Scientist: The binder covers a helical face and the C-terminal tail of small ribosomal subunit protein uS15c from Mamiellales, a surface rich in arginine, lysine and leucine.

The target sequence is MTRPNLDDESIQMFKTGPNDTGSSSLQIALLTKRIESLTEHLLVNKKDYACQRGLRILLGQRSRLMKYLMKKDRAEYERVMDGLNLRIKSA

The starting antibody Fv is VH: EVKLQESGPGLVAPSQSLSITCTVSGFSLTDYDVNWVRQPPGKGLEWLGMISGGGTTVYNSALKSRLSISKDNSKSQVFLKMNSLQTDDTARYYCARDSDGEDFNAIVYWGQGTSVTVSS VL: DIELTQSPASLAVSLGQRATISCRASKSVKSGGLDLLFWYQQKPGQPPKLLIYLALLLASGVPDRFWGSGSGTDFTLNIHPVEEEDAATYYCQHGDSDQGTFGAGTKLEIK

A model of the two together, with the target as the first chain:
Amino acid sequence: MTRPNLDDESIQMFKTGPNDTGSSSLQIALLTKRIESLTEHLLVNKKDYACQRGLRILLGQRSRLMKYLMKKDRAEYERVMDGLNLRIKSA
Amino acid sequence: EVKLQESGPGLVAPSQSLSITCTVSGFSLTDYDVNWVRQPPGKGLEWLGMISGGGTTVYNSALKSRLSISKDNSKSQVFLKMNSLQTDDTARYYCARDSDGEDFNAIVYWGQGTSVTVSS
Amino acid sequence: DIELTQSPASLAVSLGQRATISCRASKSVKSGGLDLLFWYQQKPGQPPKLLIYLALLLASGVPDRFWGSGSGTDFTLNIHPVEEEDAATYYCQHGDSDQGTFGAGTKLEIK
């Protein structure tokens, strides 16, 4: 079991170019960082339903980007999932 | 509206094979995983296997030698076949779809199930 | 393969009291920081209904008197206050990799 470290420096590996601020790969990495933060919060604050709703939104956003990337560029999808230690979904 | 509906033989003799068809609507089989789950009368749920959007199959290891899952994307149908039936294969058989999100094998949309009795 | 052990096999709870149902995994169900554990309610003659996903998150339309707790290997489903409509069998489920596994179930009865 491994948790990725997504500090600001680690996010750079997911940019598709030096000026990338919005690619699917980068957005998946940023969403993953936010998801990890909210999950840690919920372990202590189990009935924080506003946070639960926020987490559900982030999970949905990331899922849509993952599906898009998987269809558009399977190799890049696999690179991003591996770098974030996330499960690679079968084709 | 997402729907799944199972259609099966009802009564099957021991040693014979089971074929069940799951007909889906409201979504594309190329985009979602479909699971098969059974439940013997008065007992718990047993996951049988799944077929992914891309056609990859995974089976319950205890039943793998007897199971086959396939699909026809154009007909919106998923098929379960199970060989060498015995009386303890008597159960309600469900097909079910995963969630829209990252809920990894969370099973949200269930058919009503079809009852299969294995008896002479 | 991960085994899920639910306890108790059955329990009876008075209206308004708290019910606690346990699910223990033989190995951690955590993947990418998320516990891949789900709770379902099943009433006789009906397919299962998702209650809690990812161990903690309340499914749509489920009242907040239901909540999940736990992480890693030890999980609980809690109901407080228990109402008559909560009489059902409850299942935990683990969805890791390409495999689903259900616990044996816990039958909740109202005294």

Colleague: H: and L: mark the binder's heavy and light chains, each numbered sequentially; unprefixed residues are the target's. All structures, and every verdict on binding, come from computation rather than measurement.

Scientist: What does H:p.Gly101Arg do in CDR-H3?

Colleague: It is predicted to strengthen binding and is kept. Glycine only grazes Ser63, whereas arginine lies against Leu59 and hydrogen-bonds to the Arg56 backbone. Neighboring H:Glu102 also gains contacts with Lys67 and Lys89.

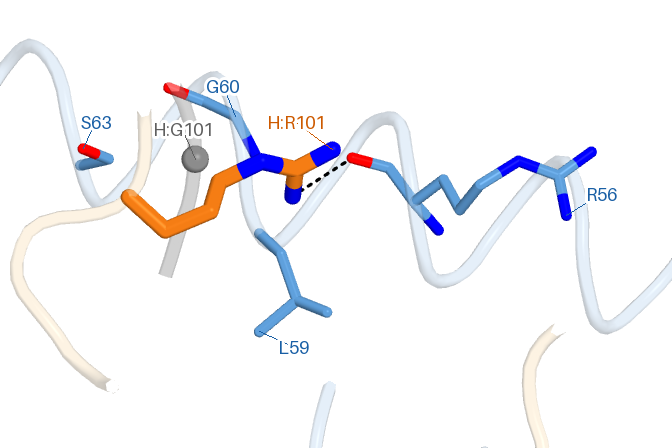
H:p.Gly101Arg near Arg56, Leu59 and Ser63, with the old side chain gray, the new one orange and target residues blue. Throughout, dashed lines are the polar contacts of just the one model drawn; the description keeps to bonds found in a majority of the models.

Scientist: And L:p.Asp96Gln, in CDR-L3?

Colleague: Predicted affinity is about the same, so aspartate stays. Either residue just brushes Arg87, and new salt bridges elsewhere bring no net benefit.

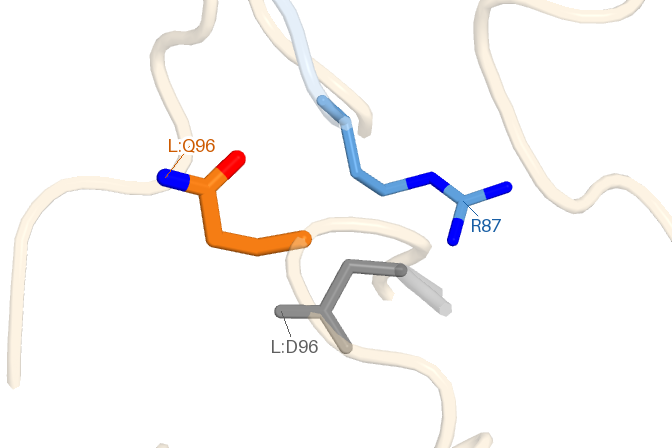
L:p.Asp96Gln beside Arg87.

Scientist: What about H:p.Phe104Trp, in CDR-H3?

Colleague: It is predicted to be tolerated, without a gain, and is not kept. Phenylalanine skims Arg87; tryptophan rests on Leu59, but H:Arg101 loses its packing there, suggesting an even trade.

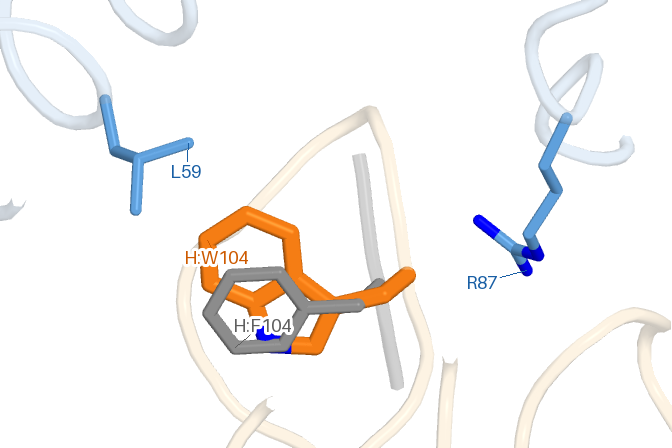
H:p.Phe104Trp with Leu59 and Arg87.

Scientist: How does H:p.Ser52Gln + L:p.Leu58Tyr fare, in CDR-H2 and CDR-L2?

Colleague: This mutant scores far below the best design so far. Glutamine gives up serine's hydrogen bond to the Ala91 backbone, and H:Thr56 loses its own. Tyrosine leans on Gln52, but its backbone bond moves from Gln52 to Arg56. Both sites are disturbed, so neither change can be singled out.

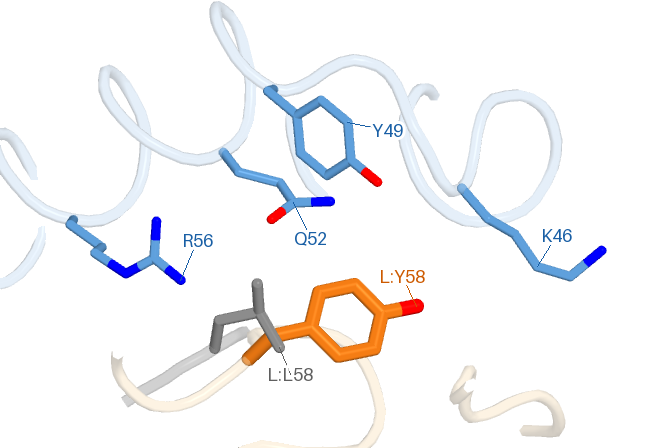
L:p.Leu58Tyr near Tyr49, Gln52 and Arg56.

Scientist: And L:p.Leu34Val, in CDR-L1?

Colleague: That is predicted to be advantageous and carries forward. Leucine presses on Ile35, which valine hardly reaches, yet L:Ser31, L:Gly32 and L:Gly33 gain hydrogen bonds to Arg87, Arg62 and Thr39, respectively. The shorter side chain probably lets the loop settle against the target.

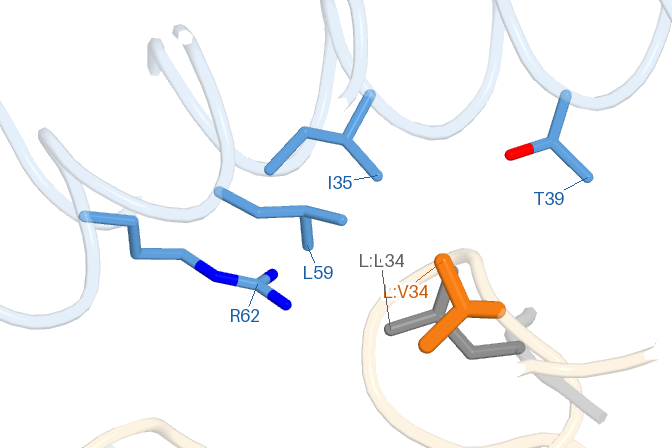
L:p.Leu34Val among Ile35, Thr39, Leu59 and Arg62.

Scientist: What of L:p.Ser31Ala + L:p.Leu57Val, in CDR-L1 and CDR-L2?

Colleague: Predicted affinity is lower. Alanine lacks serine's hydroxyl and loses the bonds to the Asn85 and Arg87 backbones. Valine contacts Arg56 instead of leucine's partners, Gln52 and Leu55. Either loss could matter.

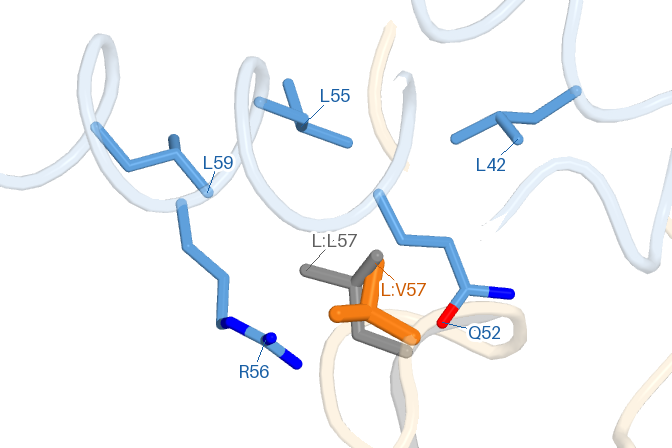
L:p.Leu57Val near Gln52, Leu55 and Arg56.

Scientist: How about H:p.Asp100Lys + L:p.Asp96Gln, in CDR-H3 and CDR-L3?

Colleague: The pair is predicted to strengthen binding, and both are kept. The backbone of L:Gln96 now bonds to Arg87, and L:Asp98 gains a salt bridge there. H:Asp100 has no steady partner, while its replacement sits near the like-charged Lys67, which doesn't explain a gain. Glutamine alone is neutral in the earlier background, but lysine is never isolated, so the credit stays with the pair.

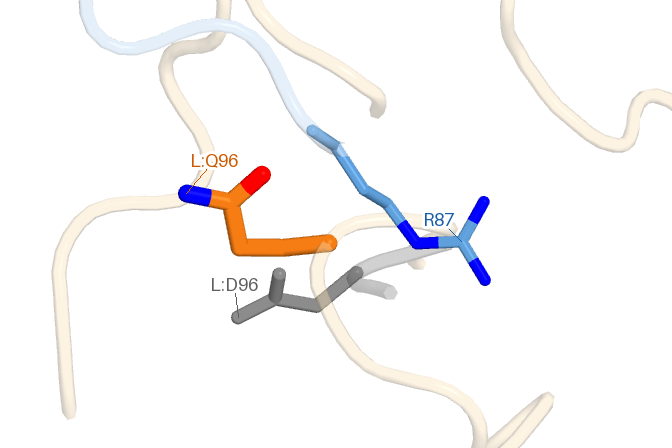
L:p.Asp96Gln next to Arg87.

Scientist: What does H:p.Ser99Tyr do in CDR-H3?

Colleague: Predicted binding is essentially unchanged, and serine stays. Neither side chain makes lasting contact with the target.

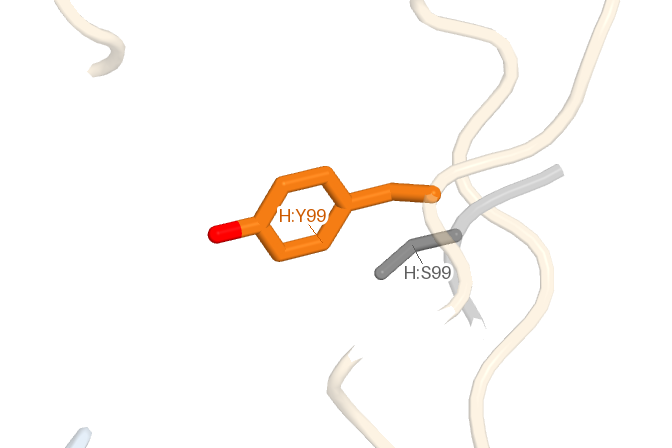
H:p.Ser99Tyr, with no target residue close enough to draw.

Scientist: And H:p.Glu102Trp, in the same loop?

Colleague: It scores level with the best design so far and is set aside. Glutamate here only grazes Ser63 and Lys89. Tryptophan lies against Met70 and Lys89, but the contacts don't show why that brings no gain.

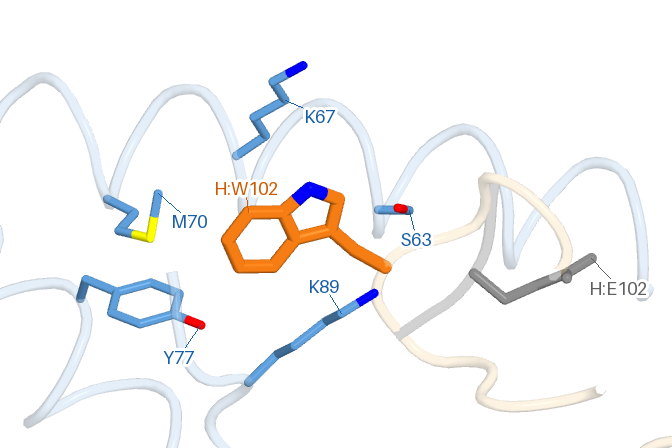
H:p.Glu102Trp near Ser63, Met70 and Lys89.

Scientist: What happens with H:p.Gly54Pro + L:p.Gly32Pro, in CDR-H2 and CDR-L1?

Colleague: They are predicted to be severely damaging. H:Pro54 makes fuller contact with Ala91 than glycine does. L:Pro32 rests on Asn85 and Leu86 but loses glycine's backbone bonds to Arg62 and Asn85, while L:Ser31 and L:Leu36 let go of Arg87. Proline's rigidity and missing amide hydrogen may be responsible, though either site could contribute.

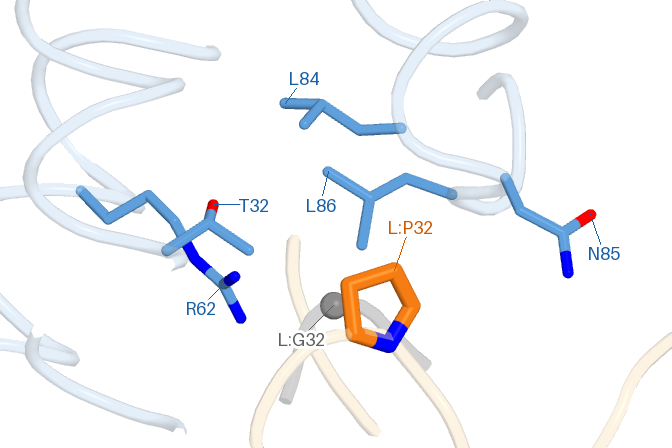
L:p.Gly32Pro near Arg62, Asn85 and Leu86.

Scientist: And L:p.Gly32Ser alone?

Colleague: Predicted affinity is much lower. Serine bonds to the Asn85 backbone and touches Leu86, but glycine's backbone bonds disappear, along with the same two Arg87 contacts. Even a small side chain seems to unseat this loop.

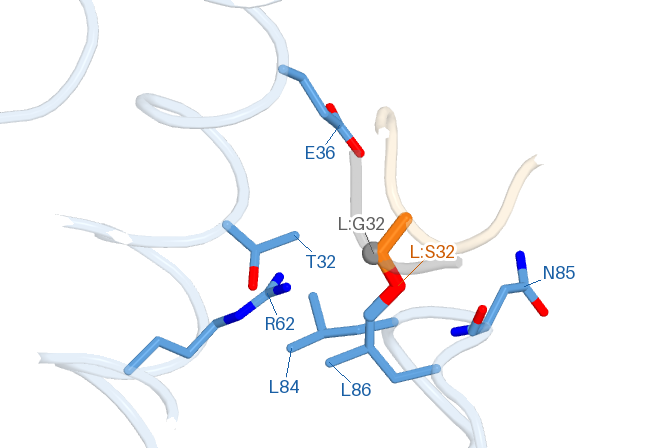
L:p.Gly32Ser beside Arg62, Asn85 and Leu86.

Scientist: What about L:p.Leu57Tyr?

Colleague: It is predicted to weaken binding. Tyrosine keeps leucine's contacts with Gln52 and Leu55 and adds Leu42. However, L:Leu56 loses Leu43 and its backbone bond to Gln52, and L:Leu58 leaves Tyr49. The ring probably displaces its neighbors.

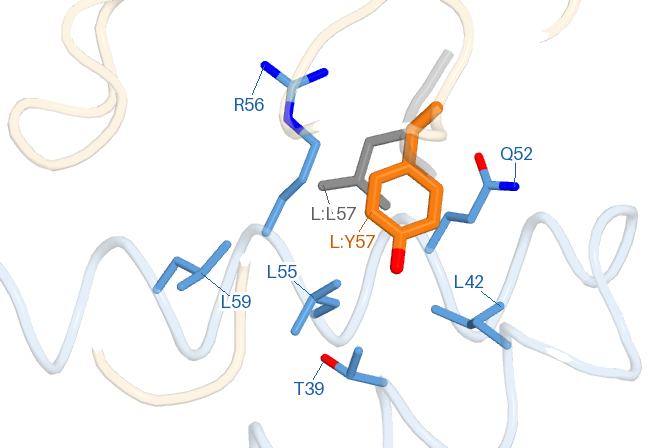
L:p.Leu57Tyr among Leu42, Gln52 and Leu55.

Scientist: How does L:p.Gly32Leu compare?

Colleague: It scores below the best design so far. Leucine retains the backbone bond to Arg62 and nestles against Arg62 and Met66, which may explain why it costs less than serine. The Asn85 bond and those two Arg87 contacts still go.

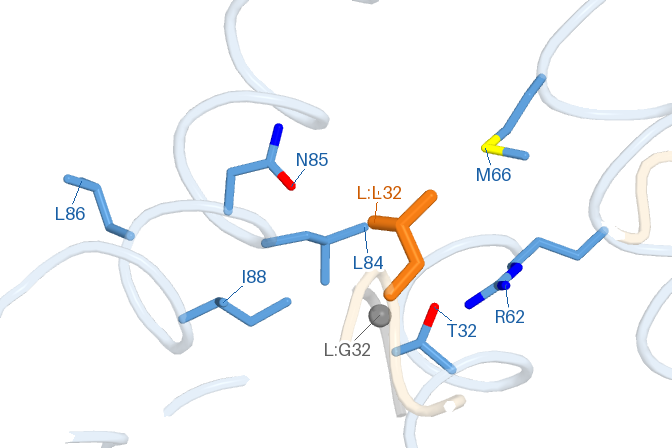
L:p.Gly32Leu near Arg62, Met66 and Asn85.

Scientist: And L:p.Leu58Phe + L:p.Ser97His, in CDR-L2 and CDR-L3?

Colleague: This mutant is predicted to be tolerated but no better, so neither change is kept. Phenylalanine preserves leucine's Tyr49 contact and Gln52 backbone bond, and adds a backbone bond to Arg56. Histidine, like serine, only skims Arg87. Lost framework contacts with Lys46 and Lys47 may offset the gains.

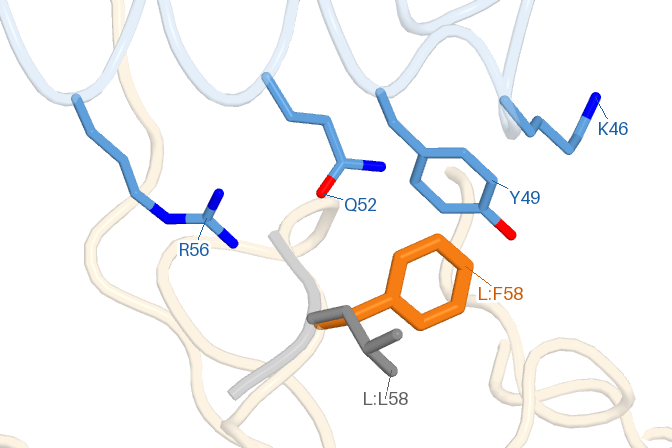
L:p.Leu58Phe near Tyr49, Gln52 and Arg56.

Scientist: What does H:p.Arg101Thr do?

Colleague: Predicted affinity holds steady, and arginine stays. In this background arginine merely brushes Leu59, Gly60 and Ser63, and threonine brushes Ser63. The long, charged side chain therefore seems dispensable here, despite its earlier advantage over glycine.

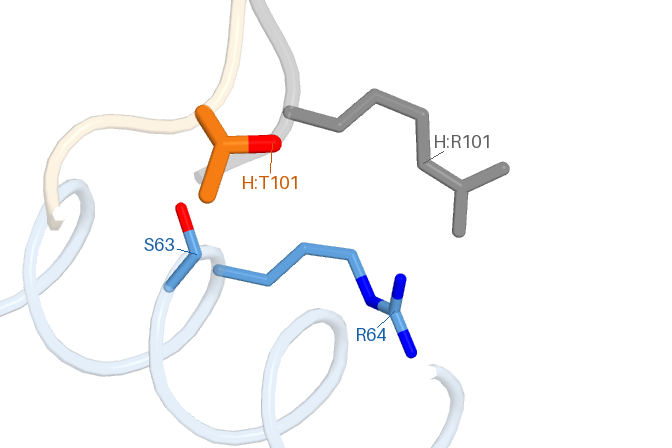
H:p.Arg101Thr beside Ser63 and Arg64.

Scientist: And L:p.Leu57Phe?

Colleague: It is predicted to be damaging. The ring extends leucine's contacts to Arg56 and Leu59, but L:Leu56 and L:Leu58 both lose their backbone bonds to Gln52, and L:Leu56 leaves Leu43. As with tyrosine, added bulk appears to cost the neighbors their hold.

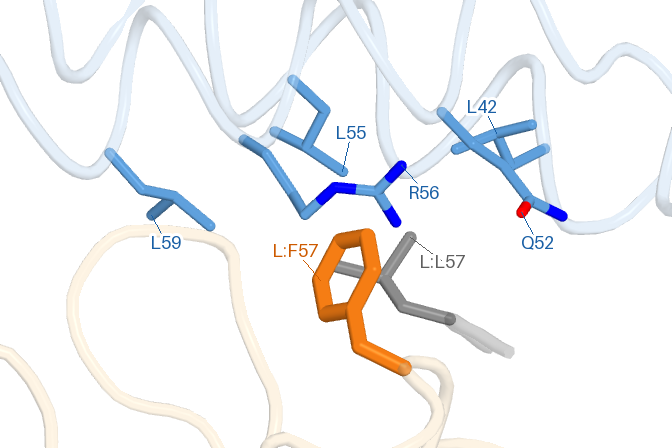
L:p.Leu57Phe among Gln52, Leu55, Arg56 and Leu59.

Scientist: Which design is best overall?

Colleague: The one carrying H:p.Asp100Lys + H:p.Gly101Arg + L:p.Leu34Val + L:p.Asp96Gln. It scores far above the start, with a confidently predicted interface.

Its sequence is VH: EVKLQESGPGLVAPSQSLSITCTVSGFSLTDYDVNWVRQPPGKGLEWLGMISGGGTTVYNSALKSRLSISKDNSKSQVFLKMNSLQTDDTARYYCARDSKREDFNAIVYWGQGTSVTVSS VL: DIELTQSPASLAVSLGQRATISCRASKSVKSGGVDLLFWYQQKPGQPPKLLIYLALLLASGVPDRFWGSGSGTDFTLNIHPVEEEDAATYYCQHGQSDQGTFGAGTKLEIK

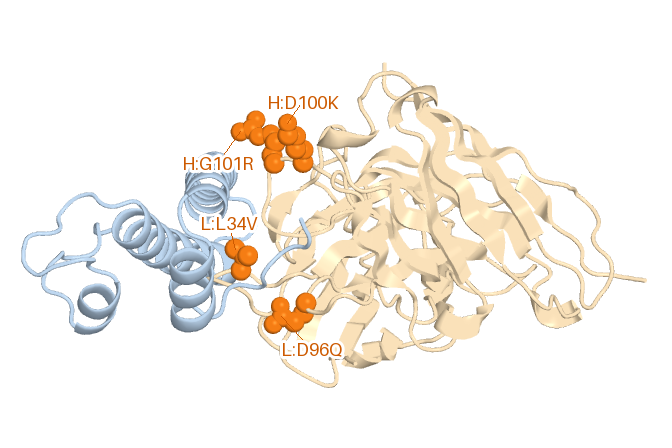
The whole final complex, with the target pale blue, the binder pale orange and side chains that differ from the start as orange spheres.

Scientist: So what does this target want from a binder?

Colleague: The predictions favor a closely seated CDR-L1: glycine at L:32, whose backbone bonds to Arg62 and Asn85, and valine over leucine at L:34. Serine at L:31 supplies a hydroxyl for the Arg87 backbone.

In CDR-L2, they favor leucine at L:57 against Gln52 and Leu55, with the flanking leucines covering Leu43 and Tyr49 and bonding to Gln52 through their backbones. Light-chain framework residues extend the interface over Lys46, Lys47 and Arg56.

The modelled interface also pairs acidic side chains with basic ones: H:Asp98 with Lys89, H:Asp103 with Arg62 and L:Asp98 with Arg87. H:Ser52 holds the Ala91 backbone. These assignments rest on contacts, since none of those residues is changed alone.

The predictions argue against replacing L:Gly32 or putting an aromatic ring at L:57, and show no reward for larger rings at H:99, H:102 or H:104. They favor preserving backbone hydrogen bonds over simply adding side-chain contact.